Q: The target is a bacterial N-acetyltransferase: MSANNYHRITFTRLSKIPPNAIIDLMNDPAVRRHLPLAQDEFGYVECDRFVAIKERMWEERGLGPWAFVLDDEFIGWGGLQPEGDDVDLGLVLNQKYWGAGPALYRRILKHAFEELCVDSVTALLPPSRKRVAALRRLGFHKDGEIVIQDQRFIRYRLIRSEVTQSVIR

The starting nanobody, numbered sequentially along its chain, is: QLQLVESGGGLVQPGGSLRLSCEASGSISSFLAMAWYRQAPGKQRELVAWIYGNGYTKYADSVKGRFTISRDNAKNTVYLQMNSLRPEDTAIYYCAARETIDDDPFEHWGKGTPVTVSS

In silico complex, binder last:
Amino acid sequence: MSANNYHRITFTRLSKIPPNAIIDLMNDPAVRRHLPLAQDEFGYVECDRFVAIKERMWEERGLGPWAFVLDDEFIGWGGLQPEGDDVDLGLVLNQKYWGAGPALYRRILKHAFEELCVDSVTALLPPSRKRVAALRRLGFHKDGEIVIQDQRFIRYRLIRSEVTQSVIR
Amino acid sequence: QLQLVESGGGLVQPGGSLRLSCEASGSISSFLAMAWYRQAPGKQRELVAWIYGNGYTKYADSVKGRFTISRDNAKNTVYLQMNSLRPEDTAIYYCAARETIDDDPFEHWGKGTPVTVSS
């Protein structure tokens, strides 16, 4: 099959996405098994609160997640979010579009290092997450573990000086 | 539709100061970055200063130390404080905003405010 048109993915705000699209993504079993902090029920009330929290993050911290759109389809959300003193990278993608992960990482990391001029970026992954190879190819290294709400996460870190050519390009 | 309206330009003597304002029709916290550009007659538009949502700022070498960009989210306004003005700072100054990390660096532009530095 021909390569996907991942360069056409556009970034917008979660507040511009129809709630049903977000609800469908966040209730997808393939997505939920990698979201250990996810609520058991994600309906309209939870979606409204989720979007409001993420939009407040943008307003208060100047950083937050984007919504990803390809050919008018909401395919996932993610980006850079403050985590303590760290800038944390996370993506939540529809399983159909998991192949877009590397392209999205490169675009977001280029922005983080070249425009925001951060010294490092973290990624917090649950131990069940299998997409670690993509992060390692980008130059992330394991940087300890943390516990959030009784859930264990493995912290990966990419330091500016260790950025690979694939991120820059 | 986002609109950016610049103000504060005018005529000033060398060594003087001006403060430019750019008021946005919507929340400036929704933009990835805000910037000031300038264009002197017969020259290309050039970047003067920009500010990102995390507070990082950057300046053209020609204005570093003399100009300061800042933002006030409550007023949806970006400022350019211009001190120690020189005749070569004479230009039309434009406010710009960038919504996302798509290819174009800045998608929204104001109509500009003229600044003339003349003895």

A: All structures and effects on binding described here come from computation, not from experiment.

Q: What does T100S, in the binder's CDR3, do?

A: It is predicted to be deleterious. Neither the starting nanobody nor the mutant docks in a reliable pose, so contacts cannot explain why. The starting design remains the parent sequence, the one on which new mutations are made.

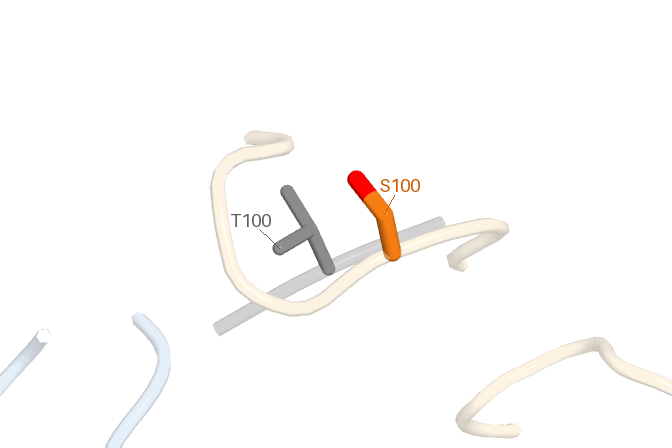
T100S is shown with the old binder laid onto the new pose, old side chain gray and new orange, with no target residue (otherwise blue) near enough to draw. The close-ups each come from a single predicted structure, whose polar contacts are dashed; only those that persist from model to model count as bonds in the text.

Q: What about S30Y, in CDR1?

A: Predicted affinity increases, and the complex now has a well-defined pose. Tyr30 makes a backbone hydrogen bond to target Arg13 and rests against Arg13 and Glu55. Its ring plausibly offers these long side chains a surface that serine cannot. S30Y joins the parent sequence.

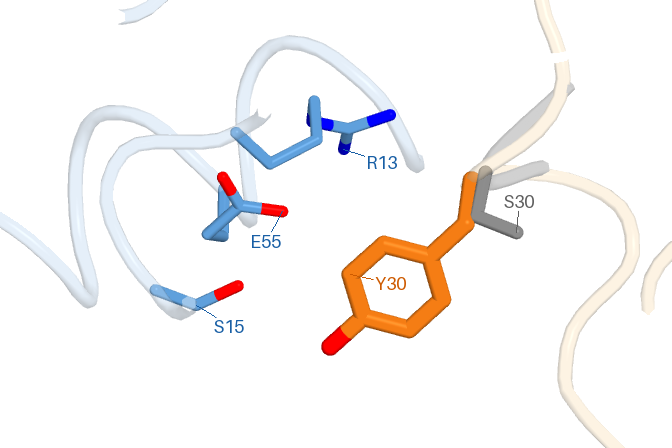
S30Y is shown with target Arg13, Ser15 and Glu55.

Q: And L32P, in the same loop?

A: That is predicted to be neutral. Leu32 lies against target His111, whereas proline lies against target Trp58, so one ring contact may simply replace another. Leu32 stays.

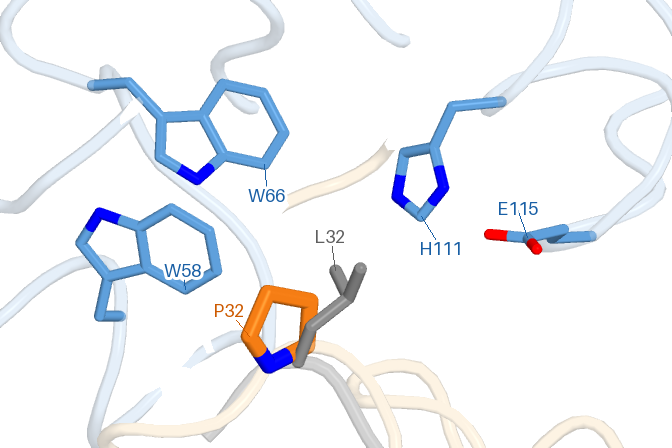
L32P appears with target Trp58, Trp66, His111 and Glu115.

Q: How does Y30D fare?

A: It is predicted to impair binding severely. The defined pose is lost, along with the tyrosine's contacts to target Arg13 and Glu55. Aspartate could in principle pair with the arginine, but it lacks the ring's surface and may be repelled by the glutamate. Tyr30 is kept.

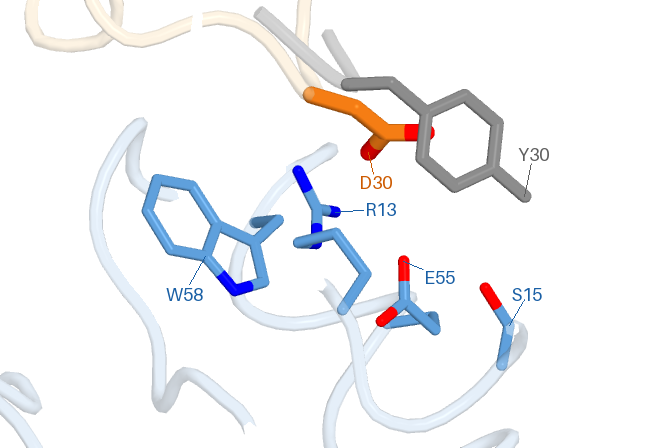
Y30D is laid onto the earlier pose beside target Arg13, Ser15, Glu55 and Trp58.

Q: What happens with T100A and D102K together in CDR3?

A: Predicted affinity decreases sharply. In the parent sequence, Thr100 touches target Phe11 and Asp102 forms a salt bridge with target Arg107; the mutant cannot be placed reliably. A lysine facing arginine would probably be repelled, but its effect cannot be separated from the alanine's. Neither is kept.

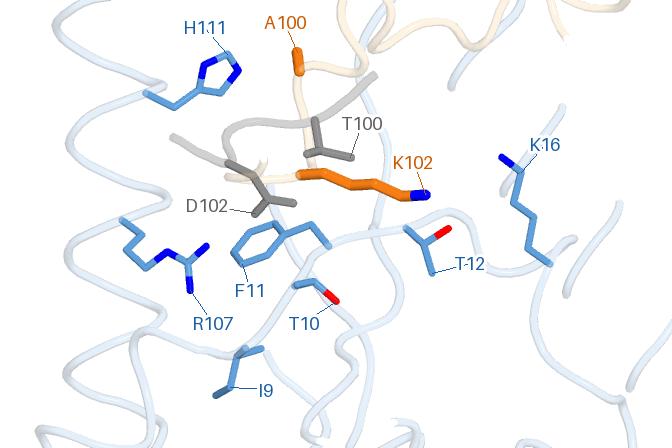
T100A and D102K are laid onto the earlier pose, with target residues including Thr10, Phe11 and Arg107.

Q: And L32P combined with I101F, in CDR3?

A: The pair is predicted to be strongly deleterious. Ile101 nestles among target Phe11, Trp66, Arg107, Ile108 and His111, while the mutant has no dependable pose. Since L32P alone is neutral, the likely problem is a rigid ring too large for this mostly hydrophobic pocket, though the mutations may interact. Both are dropped.

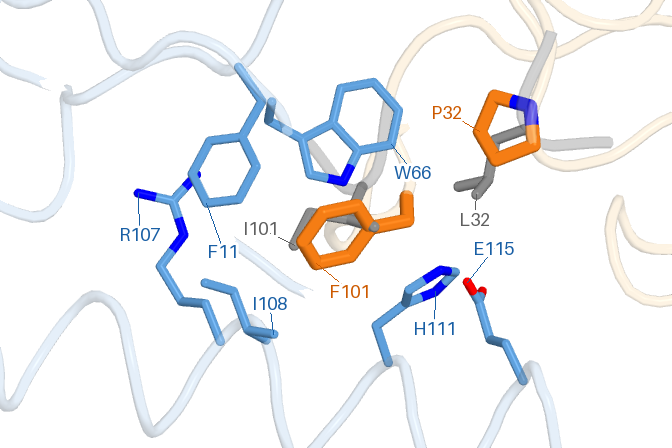
L32P and I101F appear with target Phe11, Trp66, Arg107, Ile108, His111 and Glu115.

Q: What do G53N and N54I do in CDR2?

A: They are predicted to impair binding. Gly53 only grazes target Arg61 and Gly62, while Asn54 contacts target Leu116 and hydrogen-bonds to its backbone. The mutant's placement is uncertain. Isoleucine's side chain cannot form hydrogen bonds, and position 53 may have little room, so either mutation could be responsible. The parent sequence stands.

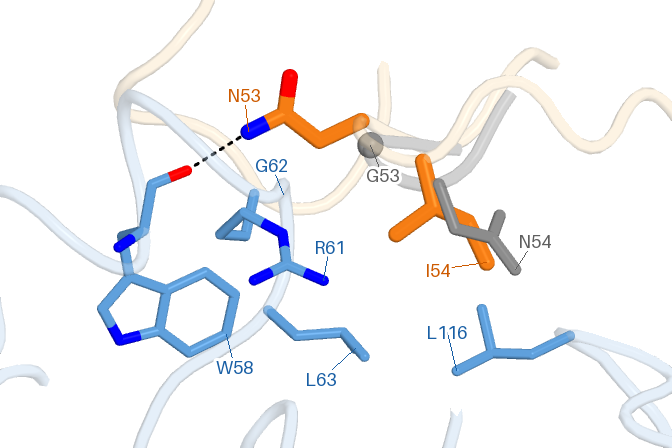
G53N and N54I are shown with target Trp58, Arg61, Gly62, Leu63 and Leu116.

Q: Back in CDR1, what about S29D?

A: A large decrease in affinity is predicted. Ser29 sits against target Glu59, so aspartate would bring two negative charges together, which may be why no clear pose emerges. The mutation is discarded.

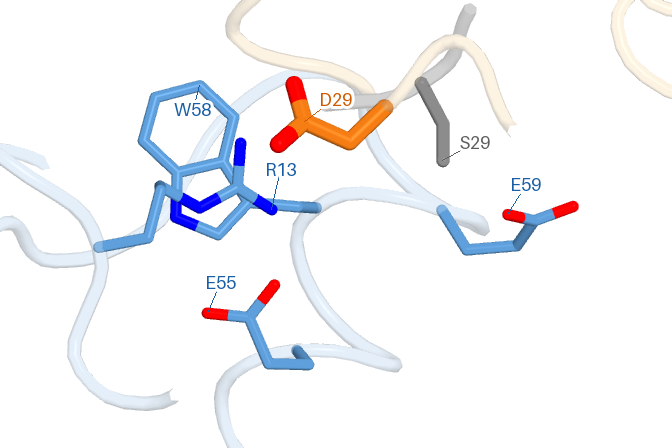
S29D is laid onto the earlier pose near target Arg13, Glu55, Trp58 and Glu59.

Q: And R98H, in CDR3?

A: It is predicted to be highly deleterious. Arg98 forms a salt bridge with target Glu115. Histidine, shorter and mostly uncharged, probably cannot replace it, and the mutant lacks a trustworthy pose. Arg98 remains.

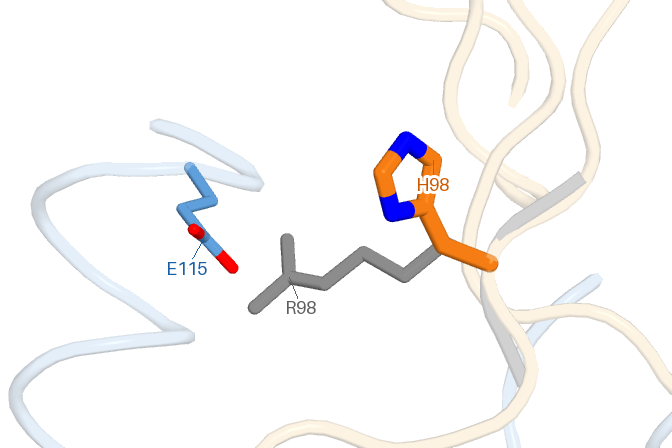
R98H is laid onto the earlier pose next to target Glu115.

Q: What does S29M do?

A: This mutation is predicted to improve binding. Like serine, Met29 contacts target Glu59, but its longer, uncharged side chain may cover more of the glutamate's aliphatic stem. Elsewhere, binder Ser27 gains a hydrogen bond to that glutamate, and binder Tyr56 gains contact with target Leu116, so some benefit may be indirect. S29M enters the parent sequence.

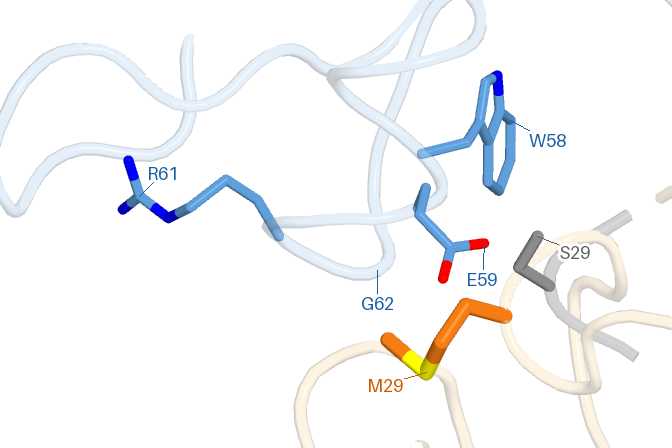
S29M is shown with target Trp58, Glu59, Arg61 and Gly62.

Q: How about L32P with I101Y?

A: Predicted affinity decreases steeply. Leu32 now touches target Trp58, Trp66 and His111, and Ile101 occupies its usual pocket, but the mutant finds no convincing pose. Again an aromatic residue at 101 seems to fit poorly, although neither ring is tested without the proline. Neither mutation carries forward.

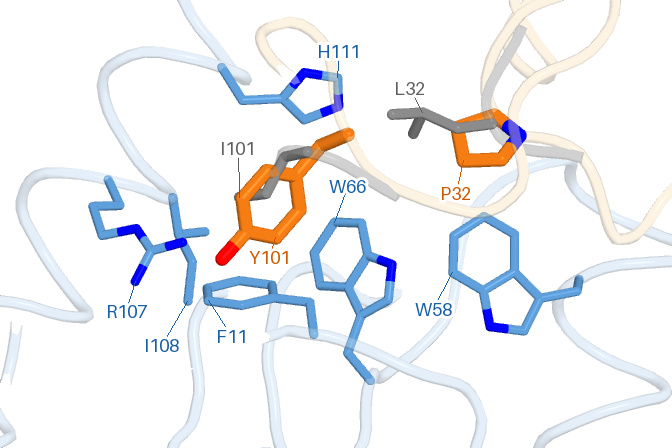
L32P and I101Y are laid onto the earlier pose among target Phe11, Trp58, Trp66, Arg107, Ile108 and His111.

Q: What is the effect of Y52N, in CDR2?

A: It is predicted to impair binding greatly. Tyr52 lies across target Glu115 and Leu116. The smaller asparagine presumably cannot span that surface, and the pose becomes unreliable. Tyr52 stays.

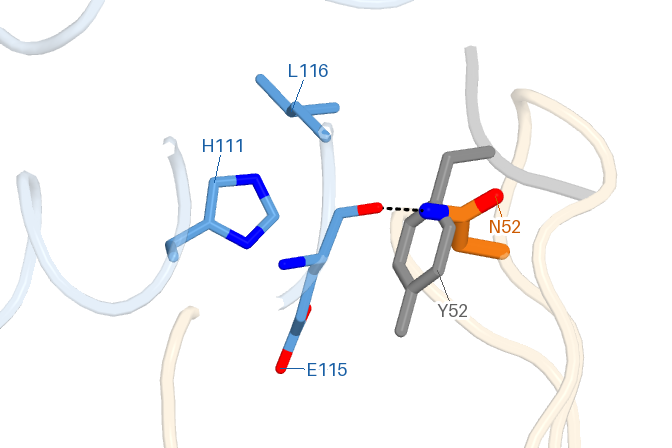
Y52N appears with target His111, Glu115 and Leu116.

Q: And Y56I, in the same loop?

A: That is predicted to be beneficial. Isoleucine touches target Leu116 and Cys117, just as tyrosine does. Meanwhile, target Glu115 gains a hydrogen bond from binder Tyr52 and a contact with binder Lys58, suggesting that the more compact side chain lets CDR2 settle closer. The parent sequence takes on Y56I.

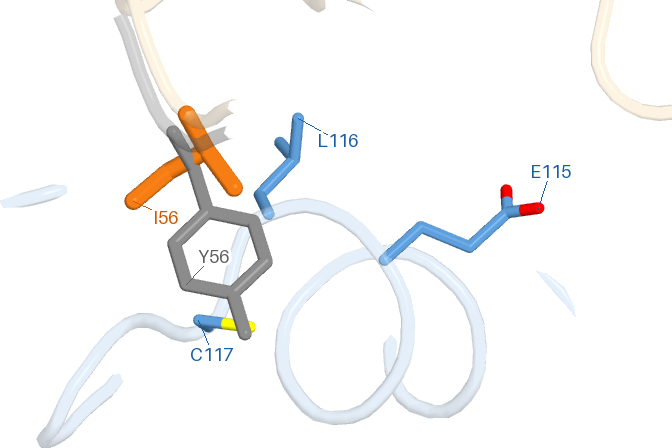
Y56I is shown with target Glu115, Leu116 and Cys117.

Q: What about T100S with D103S, in CDR3?

A: Predicted affinity is essentially unchanged. Ser100 preserves threonine's contact with target Phe11 and its hydrogen bond to that residue's backbone, so a hydroxyl may suffice here, although T100S is unfavorable in the starting design. Position 103 has no persistent target contact either way. The pair is not adopted.

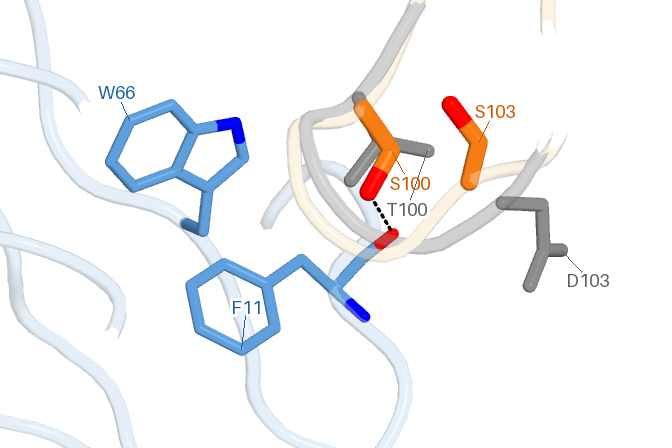
T100S and D103S appear with target Phe11 and Trp66.

Q: And D103S with P105E?

A: Together they are predicted to improve binding. Neither CDR3 position consistently touches the target before or after. The one new feature, binder Asp104 approaching target Glu115, should if anything be repulsive, so the contacts do not explain the gain. Both mutations join the parent sequence.

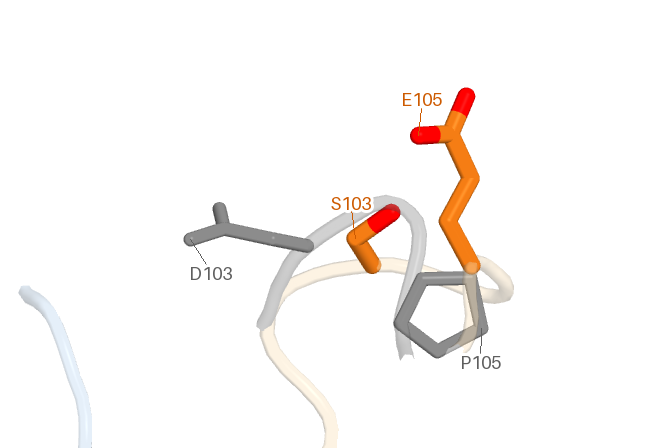
D103S and P105E are shown with no target residue close enough to draw.

Q: What happens with Y52R and R98K?

A: The combination is predicted to be strongly deleterious. Arg52 forms a salt bridge with target Glu115 and hydrogen-bonds to its backbone, but loses tyrosine's contact with target Leu116. Lys98 hardly reaches that glutamate, giving up the Arg98 salt bridge. In CDR1, Ser27 loses its hydrogen bond to target Glu59, and Tyr30 its bonds to target Arg13 and Lys16. Relocating the salt bridge may shift the whole binder, though neither mutation can be blamed alone. Both are rejected.

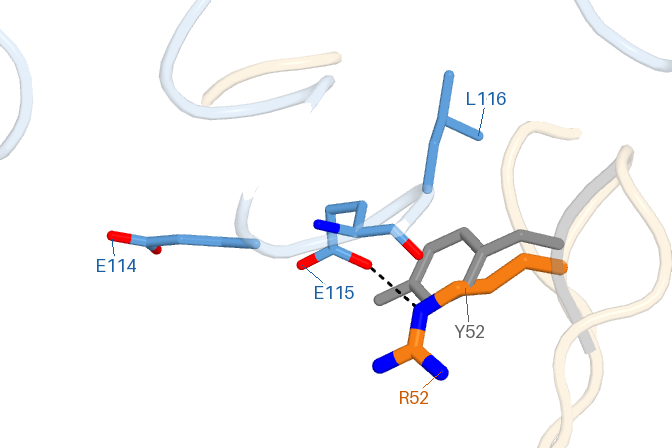
Y52R is shown with target Glu114, Glu115 and Leu116.

Q: Which design is best overall?

A: The one carrying S29M, S30Y, Y56I, D103S and P105E, predicted to bind far better than the start: QLQLVESGGGLVQPGGSLRLSCEASGSIMYFLAMAWYRQAPGKQRELVAWIYGNGITKYADSVKGRFTISRDNAKNTVYLQMNSLRPEDTAIYYCAARETIDSDEFEHWGKGTPVTVSS

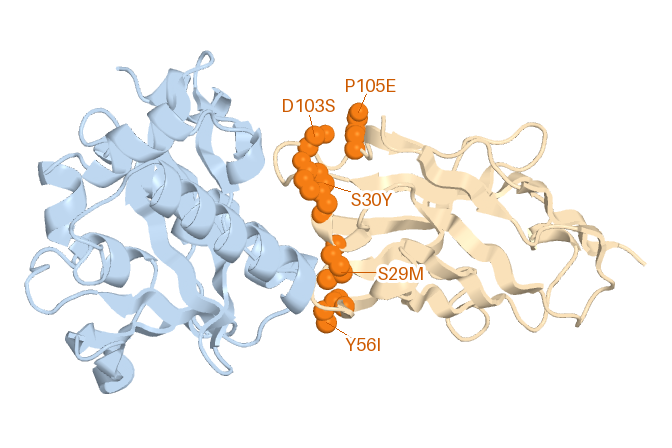
The final complex shows the target in pale blue and the binder in pale orange, with side chains that differ from the start as orange spheres.

Q: What does this target want from a binder?

A: In CDR1, the predictions favor tyrosine at 30, against target Arg13 and Lys16, and an uncharged side chain such as methionine at 29, beside target Glu59. In CDR2, they favor aromatic Tyr52, hydrogen-bonding Asn54 and compact, hydrophobic Ile56, which with Lys58 cover the target from Glu114 to Cys117.

In CDR3, the preferred model places branched, aliphatic Ile101 in the pocket around target Phe11 and Trp66, with a small hydroxyl-bearing residue at 100. Binder Arg98, Glu99 and Asp102 pair with target Glu115, Lys16 and Arg107, respectively. Binder Ser103 and Glu105 are favored together, for unclear reasons.

The predictions argue against aspartate at binder position 29 or 30, asparagine at 52 and histidine at 98. On evidence from double mutants only, they also disfavor aromatic rings at 101, charge reversal at 102, replacing the Gly53–Asn54 pair, and moving the arginine from 98 to 52.